# Designing a minibinder for a peptidase M14 domain

The target is a peptidase M14 domain-containing protein from Eubacteriales.

Target sequence: MNRTGLPLPSVWKANIRGVDLNSNYPALWELQKRSEVEAGINSPAPRDYGGPRPLSEPESIALAEFTTNNDFSMVIAYHTQGRVIYYQFQNMAPPESLDYVRLFALASGYAYSENPEEASYAGYKDWFIQDFGRPGFTIEVGLGRNPIPIAQFNTIYNNNEEIMLMAPLLEPVGPMI

Starting binder: EEEEEEEKRALMEEIVELAEEIAEEMKEDDDSEIEDMEIFLSDDKVIVEVRNKKGQVFSFVFL

The predicted pose of the binder on its target:
């Protein structure tokens, strides 16, 4: 049933309007739109639809405004599935991001990569890196929304706890111009 | 629909509990460089802000 029947929470990434929020930010959004159209996604969908325009969704507007108003030195966005950390957008990430992602990978046991295998644009961390020039990461944890065995829950807890404890110690320099 | 909302709420509660445990651990660490920690809960996400003693702010967004 859950594998093949109806759209399940673990398959549906979009908001209530069928917009994938992680394709809704103004970071080469037109390229993301072109890619989704080429993949046959032209309207609201469970995932990968970037909306009618950048920042078209209340959820993405709220996070963008929150981010702009708080002057973050670093952002870390947790998403589900993949056990991988993405740290780059269009070579705009500061040079220390590579050192940080290596530490995060060691702490979590996750892999790291510059970008997803397919061209990826318009994500929250993409926009943060582009507009603020500071370290931004997407961490894809491997756990879905299924009931969690105790051992699996403990593993996820340990992985994320270590990253949250270490990140503030990194003291990113940022543009000191 | 109601079941999906309850599952999302349960996950968000687990994330908040994790963040609170991390905050308590940071307060107990004498070598901590953490000045403050704040947790924000919204409709569809949990946001944890951590500020270090240099005033830099780190945002952890759980979606």
């Amino acid at each position: 049933m859950n594998r093949t029947g109806l759209p399940l929470p673990s398959v549906w990434k979009a908001n209530i309007r069928g917009v994938d929020l992680n394709s809704n930010y103004p970071a080469l959004w037109e390229l993301q739109k072109r890619s989704e159209v080429e993949a046959g996604i032209n309207s609201p969908a469970p995932r990968d639809y970037g909306g009618p325009r950048p920042l078209s969704e209340p959820e993405s507007i709220a996070l963008a405004e929150f981010t702009t108003n708080n002057d973050f030195s670093m952002v870390i966005a947790y998403h589900t599935q993949g056990r991988v950390i993405y740290y780059q957008f269009q070579n705009m990430a500061p040079p220390e991001s590579l050192d940080y992602v290596r530490l995060f990978a060691l702490a979590s046991g996750y892999a790291y990569s510059e970008n997803p295998e397919e061209a990826s644009y318009a994500g929250y961390k993409d926009w943060f890196i582009q507009d603020f020039g500071r370290p931004g990461f997407t961490i894809e944890v491997g756990l879905g929304r299924n009931p969690i065995p105790i051992a699996q829950f403990n593993t996820i807890y340990n992985n994320n706890e270590e990253i949250m404890l270490m990140a503030p110690l990194l003291e990113p320099v940022g543009p000191m111009i | 629909e109601e079941e999906e909302e309850e599952e999302k709420r349960a996950l968000m509660e687990e994330i908040v509990e994790l963040a609170e445990e991390i905050a308590e651990e940071m307060k107990e660490d004498d070598d901590s460089e953490i000045e403050d920690m704040e947790i924000f809960l919204s409709d569809d996400k949990v946001i944890v802000e951590v500020r270090n003693k240099k005033g830099q702010v780190f945002s952890f967004v759980f979606l």

All structures and binding effects described here are computed predictions, not laboratory measurements.

Candidate 1 changes the binder's E4A and I47M, and is predicted to bind about as tightly as its parent, the starting design. Position 4 has no lasting target contact either way. Methionine rests on target F66 as isoleucine did, suggesting that either hydrophobic side chain serves. The salt bridge from binder K54 to target E171 disappears at no evident cost. Neither change is kept.

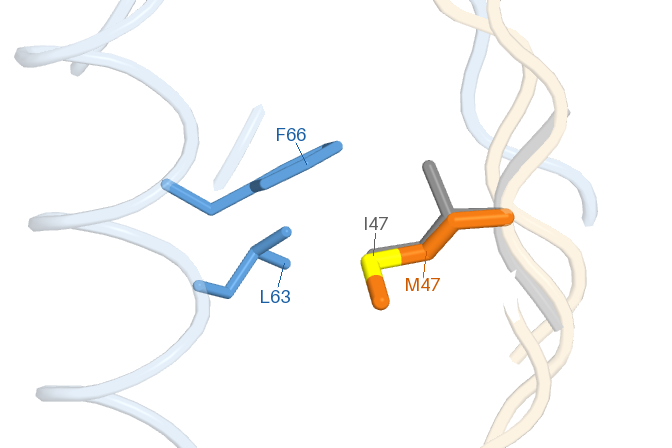
I47M near target L63 and F66, with the old side chain in gray, the new one in orange and target residues in blue. Each close-up shows one of several predicted models, with close polar atoms joined by dashes; the discussion ignores those that don't recur across predictions.

Candidate 2 carries V57L and L63A, and predicted binding is essentially unchanged. On the binder's third strand, leucine keeps valine's contacts with target F72 and S73 and also reaches N70. At the binder's end, alanine gives up target H79 but retains the backbone hydrogen bond to Y78. The parent stays.

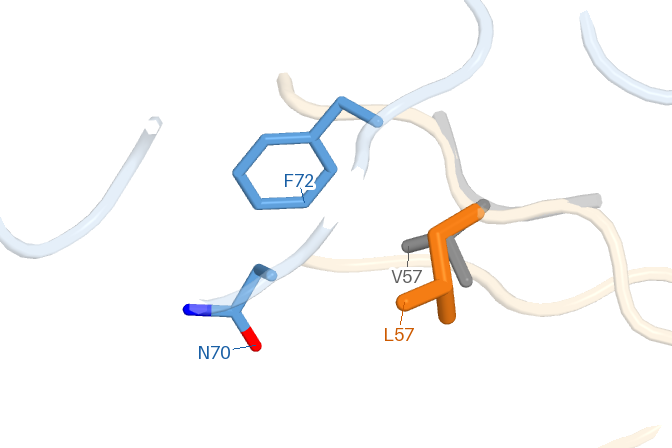
V57L with target N70 and F72.

Candidate 3, with K8Y and F58R, is predicted to bind more weakly and is dropped. Binder K8 had no regular target partner, whereas F58 nestled among target M74, A167, P168 and P172. Putting a charge into that nonpolar patch is the likelier problem, though the variant's placement is too uncertain to show it.

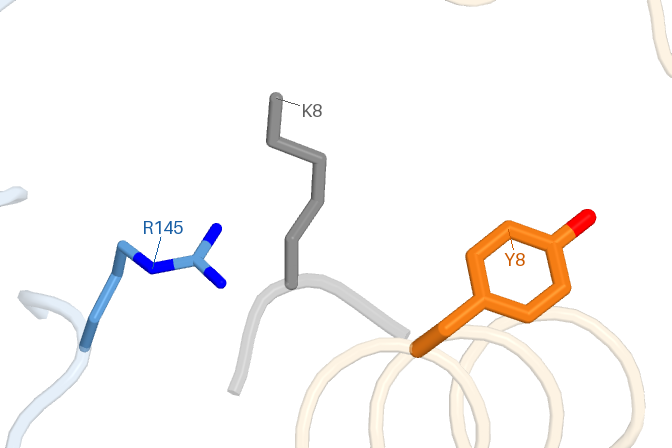
K8Y laid onto the parent's pose, with target R145.

Candidate 4 pairs M37F with Q56E. It is predicted to bind more weakly, so the parent stands. Binder M37 made no consistent target contact, but Q56 lay against target E171 and hydrogen-bonded to the backbone of P172. Glutamate cannot donate that bond and might repel E171. No reliable pose emerges to confirm this.

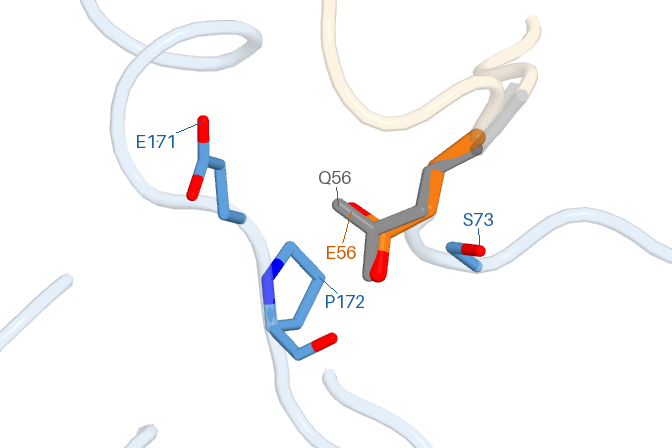
Q56E laid onto the parent's pose, with target S73, E171 and P172.

Candidate 5 introduces K8I and K54Y, and is predicted to bind far more weakly. Tyrosine removes the charge that paired this binder loop with target E171, yet candidate 1 lost that salt bridge harmlessly. The new ring, or replacing K8 in the helix, could matter instead. With the binding geometry unresolved, the cause stays open. Both changes are discarded.

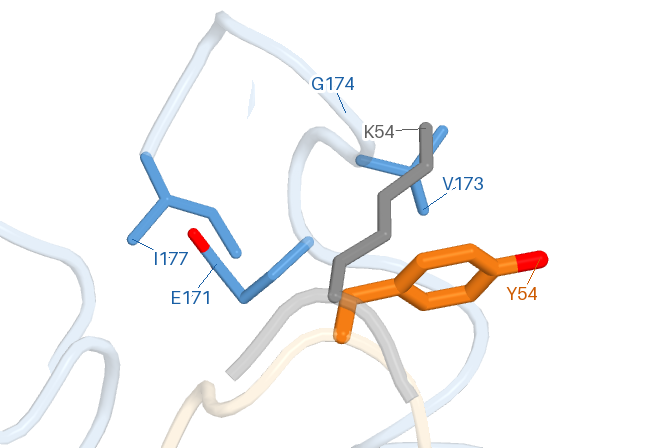
K54Y with target E171, V173, G174 and I177.

Candidate 6 combines E7Q and V61F. This design is predicted to bind much more weakly and is set aside. Binder E7 only grazed target R145, while V61 sat against target L63 and made backbone hydrogen bonds to I76 and Y78. A bulky ring may crowd this strand pairing, although the model cannot place the variant with confidence.

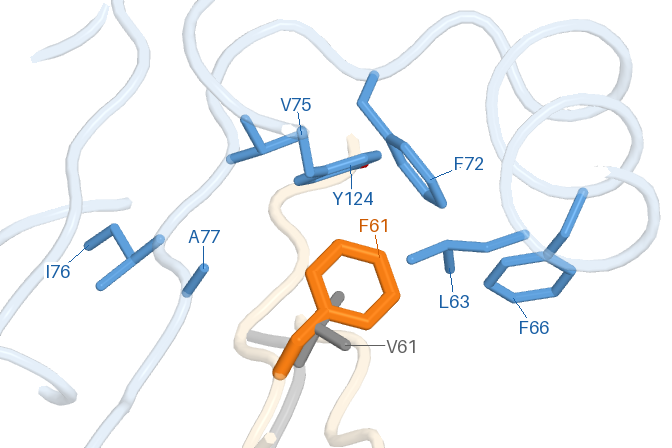
V61F with target L63, F66, F72, V75, I76, A77 and Y124.

Candidate 7 makes the changes E4Q and E14Q, leaving predicted binding about level. Binder position 4 still has no settled contact, and Q14 leans on target F153 as glutamate did. Removing these helix charges while keeping the side chains' shapes seems to offer little. The parent is retained.

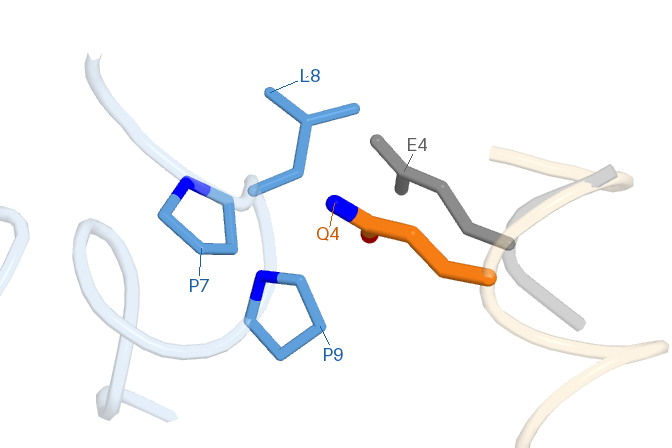
E4Q with target P7, L8 and P9.

Candidate 8, carrying D44T and K45A, is predicted to bind more weakly. Binder D44 sat near the like-charged target E59, and K45 brushed the same residue. Any relief from removing the acid may be outweighed by losing the lysine or disturbing the binder's turn, but there is no dependable pose to inspect. Neither change survives.

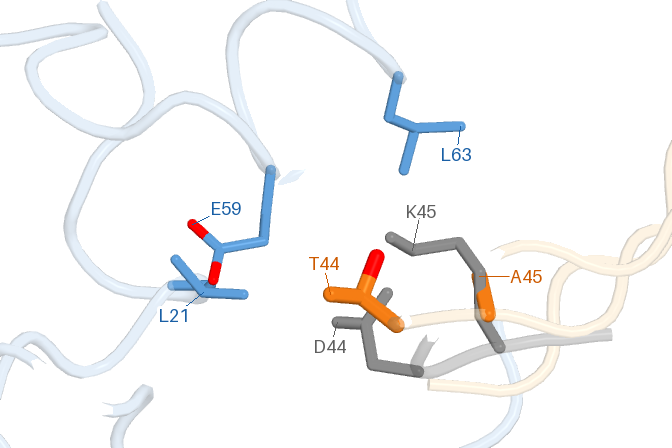
D44T and K45A with target L21, E59 and L63.

Candidate 9 brings V57L together with S59A, and is predicted to bind more tightly. Binder L57 again reaches target N70. A59 keeps serine's backbone bonds to target M74 and I76 and its packing against F72 and V75, a greasy spot that probably suits a methyl better than a hydroxyl. V57L brought no gain in candidate 2, which points toward S59A without isolating it. This becomes the parent.

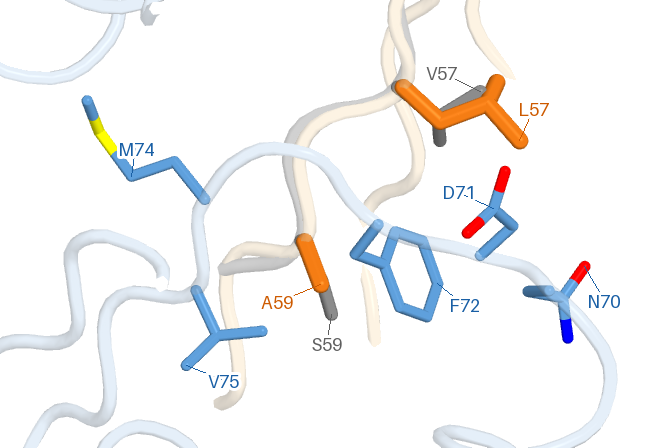
S59A and V57L with target N70, D71, F72, M74 and V75.

Candidate 10 adds E14I and L63N, and it too is predicted to bind more tightly. Where glutamate touched only target F153, isoleucine spans F153, I156 and Y157, a plausible hydrophobic match. Binder N63 loses the contacts with target Y78 and H79. The binder also shifts, bringing its I15 onto target Y78 and its L18 onto N160, while its M26 leaves L165. Credit cannot be divided, and both changes enter the new parent.

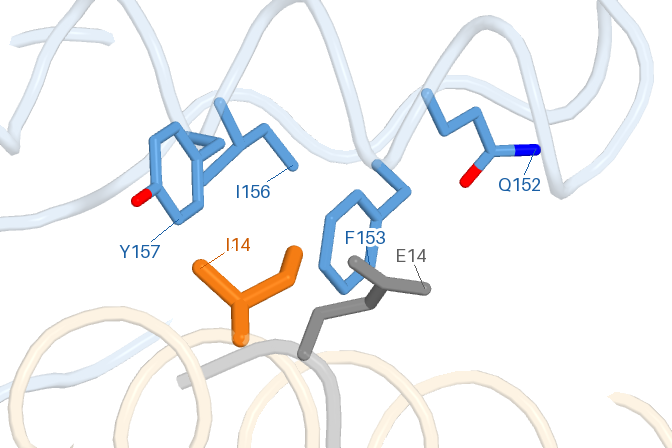
E14I with target Q152, F153, I156 and Y157, the old binder laid onto the new pose.

Candidate 11 tries I47S and F60H, and is predicted to bind far more weakly. Binder S47 still touches target F66, but offers less nonpolar surface than isoleucine or methionine. H60 stays against target I76, Y78 and M164 and gains a hydrogen bond to Y78, but loses A167 as the pose moves. Making these hydrophobic contacts polar probably costs more than the bond repays. The parent holds.

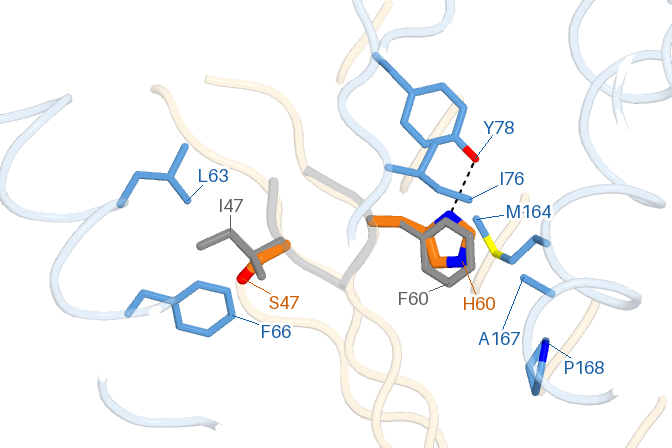
F60H and I47S with target L63, F66, I76, Y78, M164, A167 and P168.

Candidate 12 has A23K and E49R, and is predicted to bind more tightly. Binder position 23 makes no persistent target contact before or after. On the second strand, arginine preserves glutamate's packing against target F72 and adds a hydrogen bond to N70. That bond is the visible explanation, though K23 could help indirectly. Both changes carry forward in the new parent.

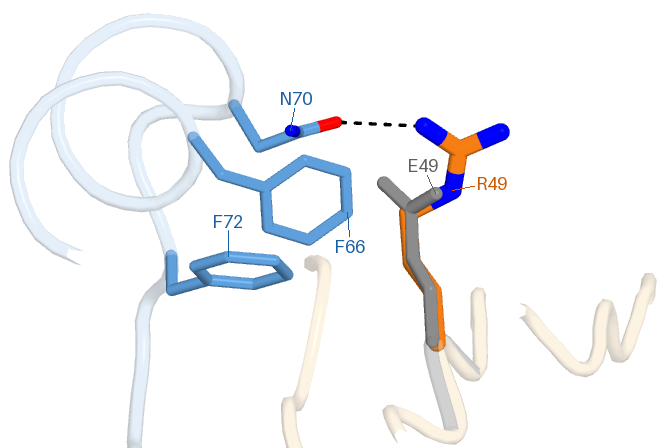
E49R with target F66, N70 and F72.

Candidate 13 introduces A10L and E33R, with no clear change in predicted binding. Binder L10 reaches target F153, which alanine did not, and R33 lies on target L169 as glutamate did. Extra packing and a reversed charge together bring no net benefit, so the parent remains.

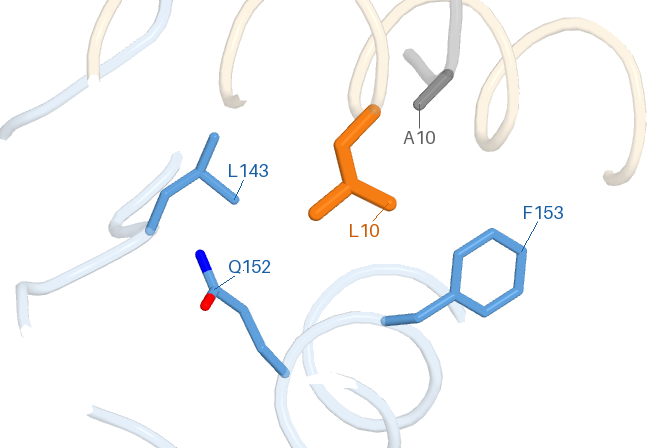
A10L with target L143, Q152 and F153.

Candidate 14, with L18S and E25D, is predicted to bind more weakly. Binder L18 covered target Y157, N160, E161 and M164. Serine retains only Y157, albeit with a hydrogen bond involving the backbone. D25 withdraws from the like-charged target E161, but the binder shifts and its I14 loses I156. Lost leucine packing seems the likeliest cause, and the pair is dropped.

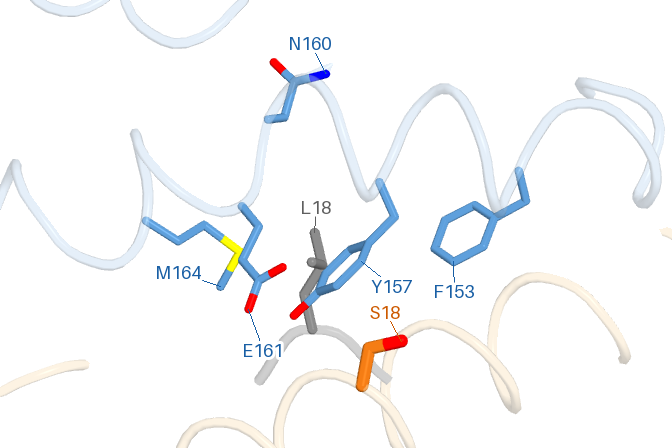
L18S with target F153, Y157, N160, E161 and M164.

Candidate 15 combines E1M and I14W, and is predicted to bind more weakly. The binder's first residue stays clear of the target. Tryptophan touches target F153 and Y157 but misses I156, and neighboring binder I15 loses target Y78. The large ring may keep the helix from seating as it does with isoleucine. The parent is unchanged.

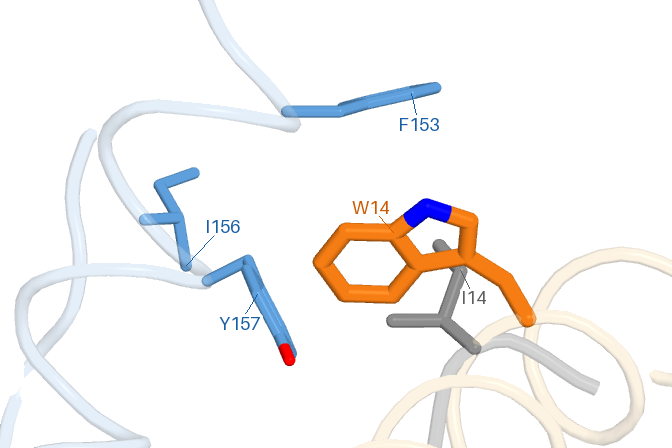
I14W with target F153, I156 and Y157, the old binder laid onto the new pose.

Candidate 16 makes the changes I15V and E33Q. It is predicted to bind more weakly and is not kept. Binder Q33 rests on target L169, as glutamate and arginine did. The shorter V15 no longer reaches target Y78, and binder I14 slips off I156, so the missing methylene is the more plausible cause.

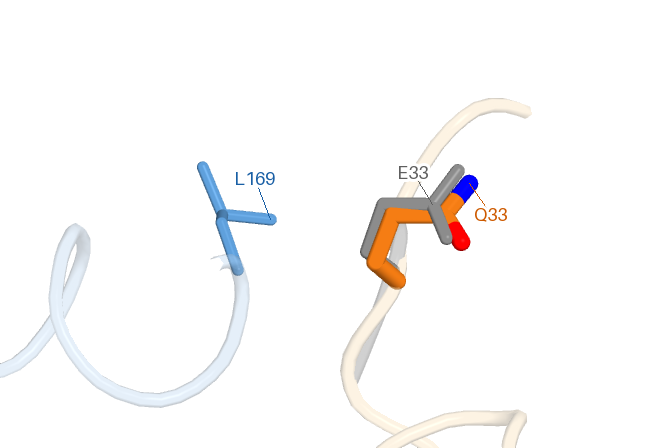
E33Q with target L169.

The best design overall is candidate 12, which carries E14I, A23K, E49R, V57L, S59A and L63N. It has a confidently modelled interface and is predicted to bind far more tightly than the starting design.

Final binder: EEEEEEEKRALMEIIVELAEEIKEEMKEDDDSEIEDMEIFLSDDKVIVRVRNKKGQLFAFVFN

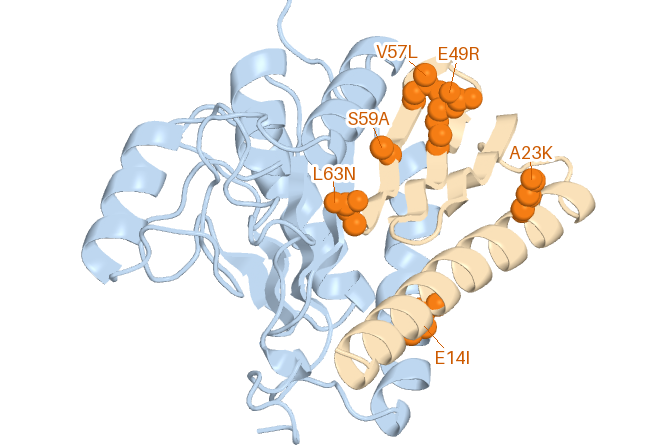
The final complex, with the target in pale blue, the binder in pale orange and side chains that differ from the start as orange spheres.

Against this target, the predictions favor a binder strand that pairs with the backbone from S73 to Y78. On that strand, they favor aromatic residues at binder positions 58 and 60, facing the nonpolar surface around target M74, I76, M164, A167 and P168, with a small alanine at 59 and a compact valine at 61. Nearby, isoleucine or methionine at binder position 47 suits target F66, and arginine at 49 can both lie on F72 and bond to N70.

Along the binder's helix, the predictions favor medium-sized aliphatic side chains: I14 against target F153, I156 and Y157, I15 against Y78, and L18 between Y157 and M164. They disfavor designs with a charged or polar residue at binder position 58 or 60, a bulky ring at 14 or 61, a shortened side chain at 15, 18 or 47, or an acid at 56 beside target E171. Since the changes came in pairs, each of these preferences remains an inference.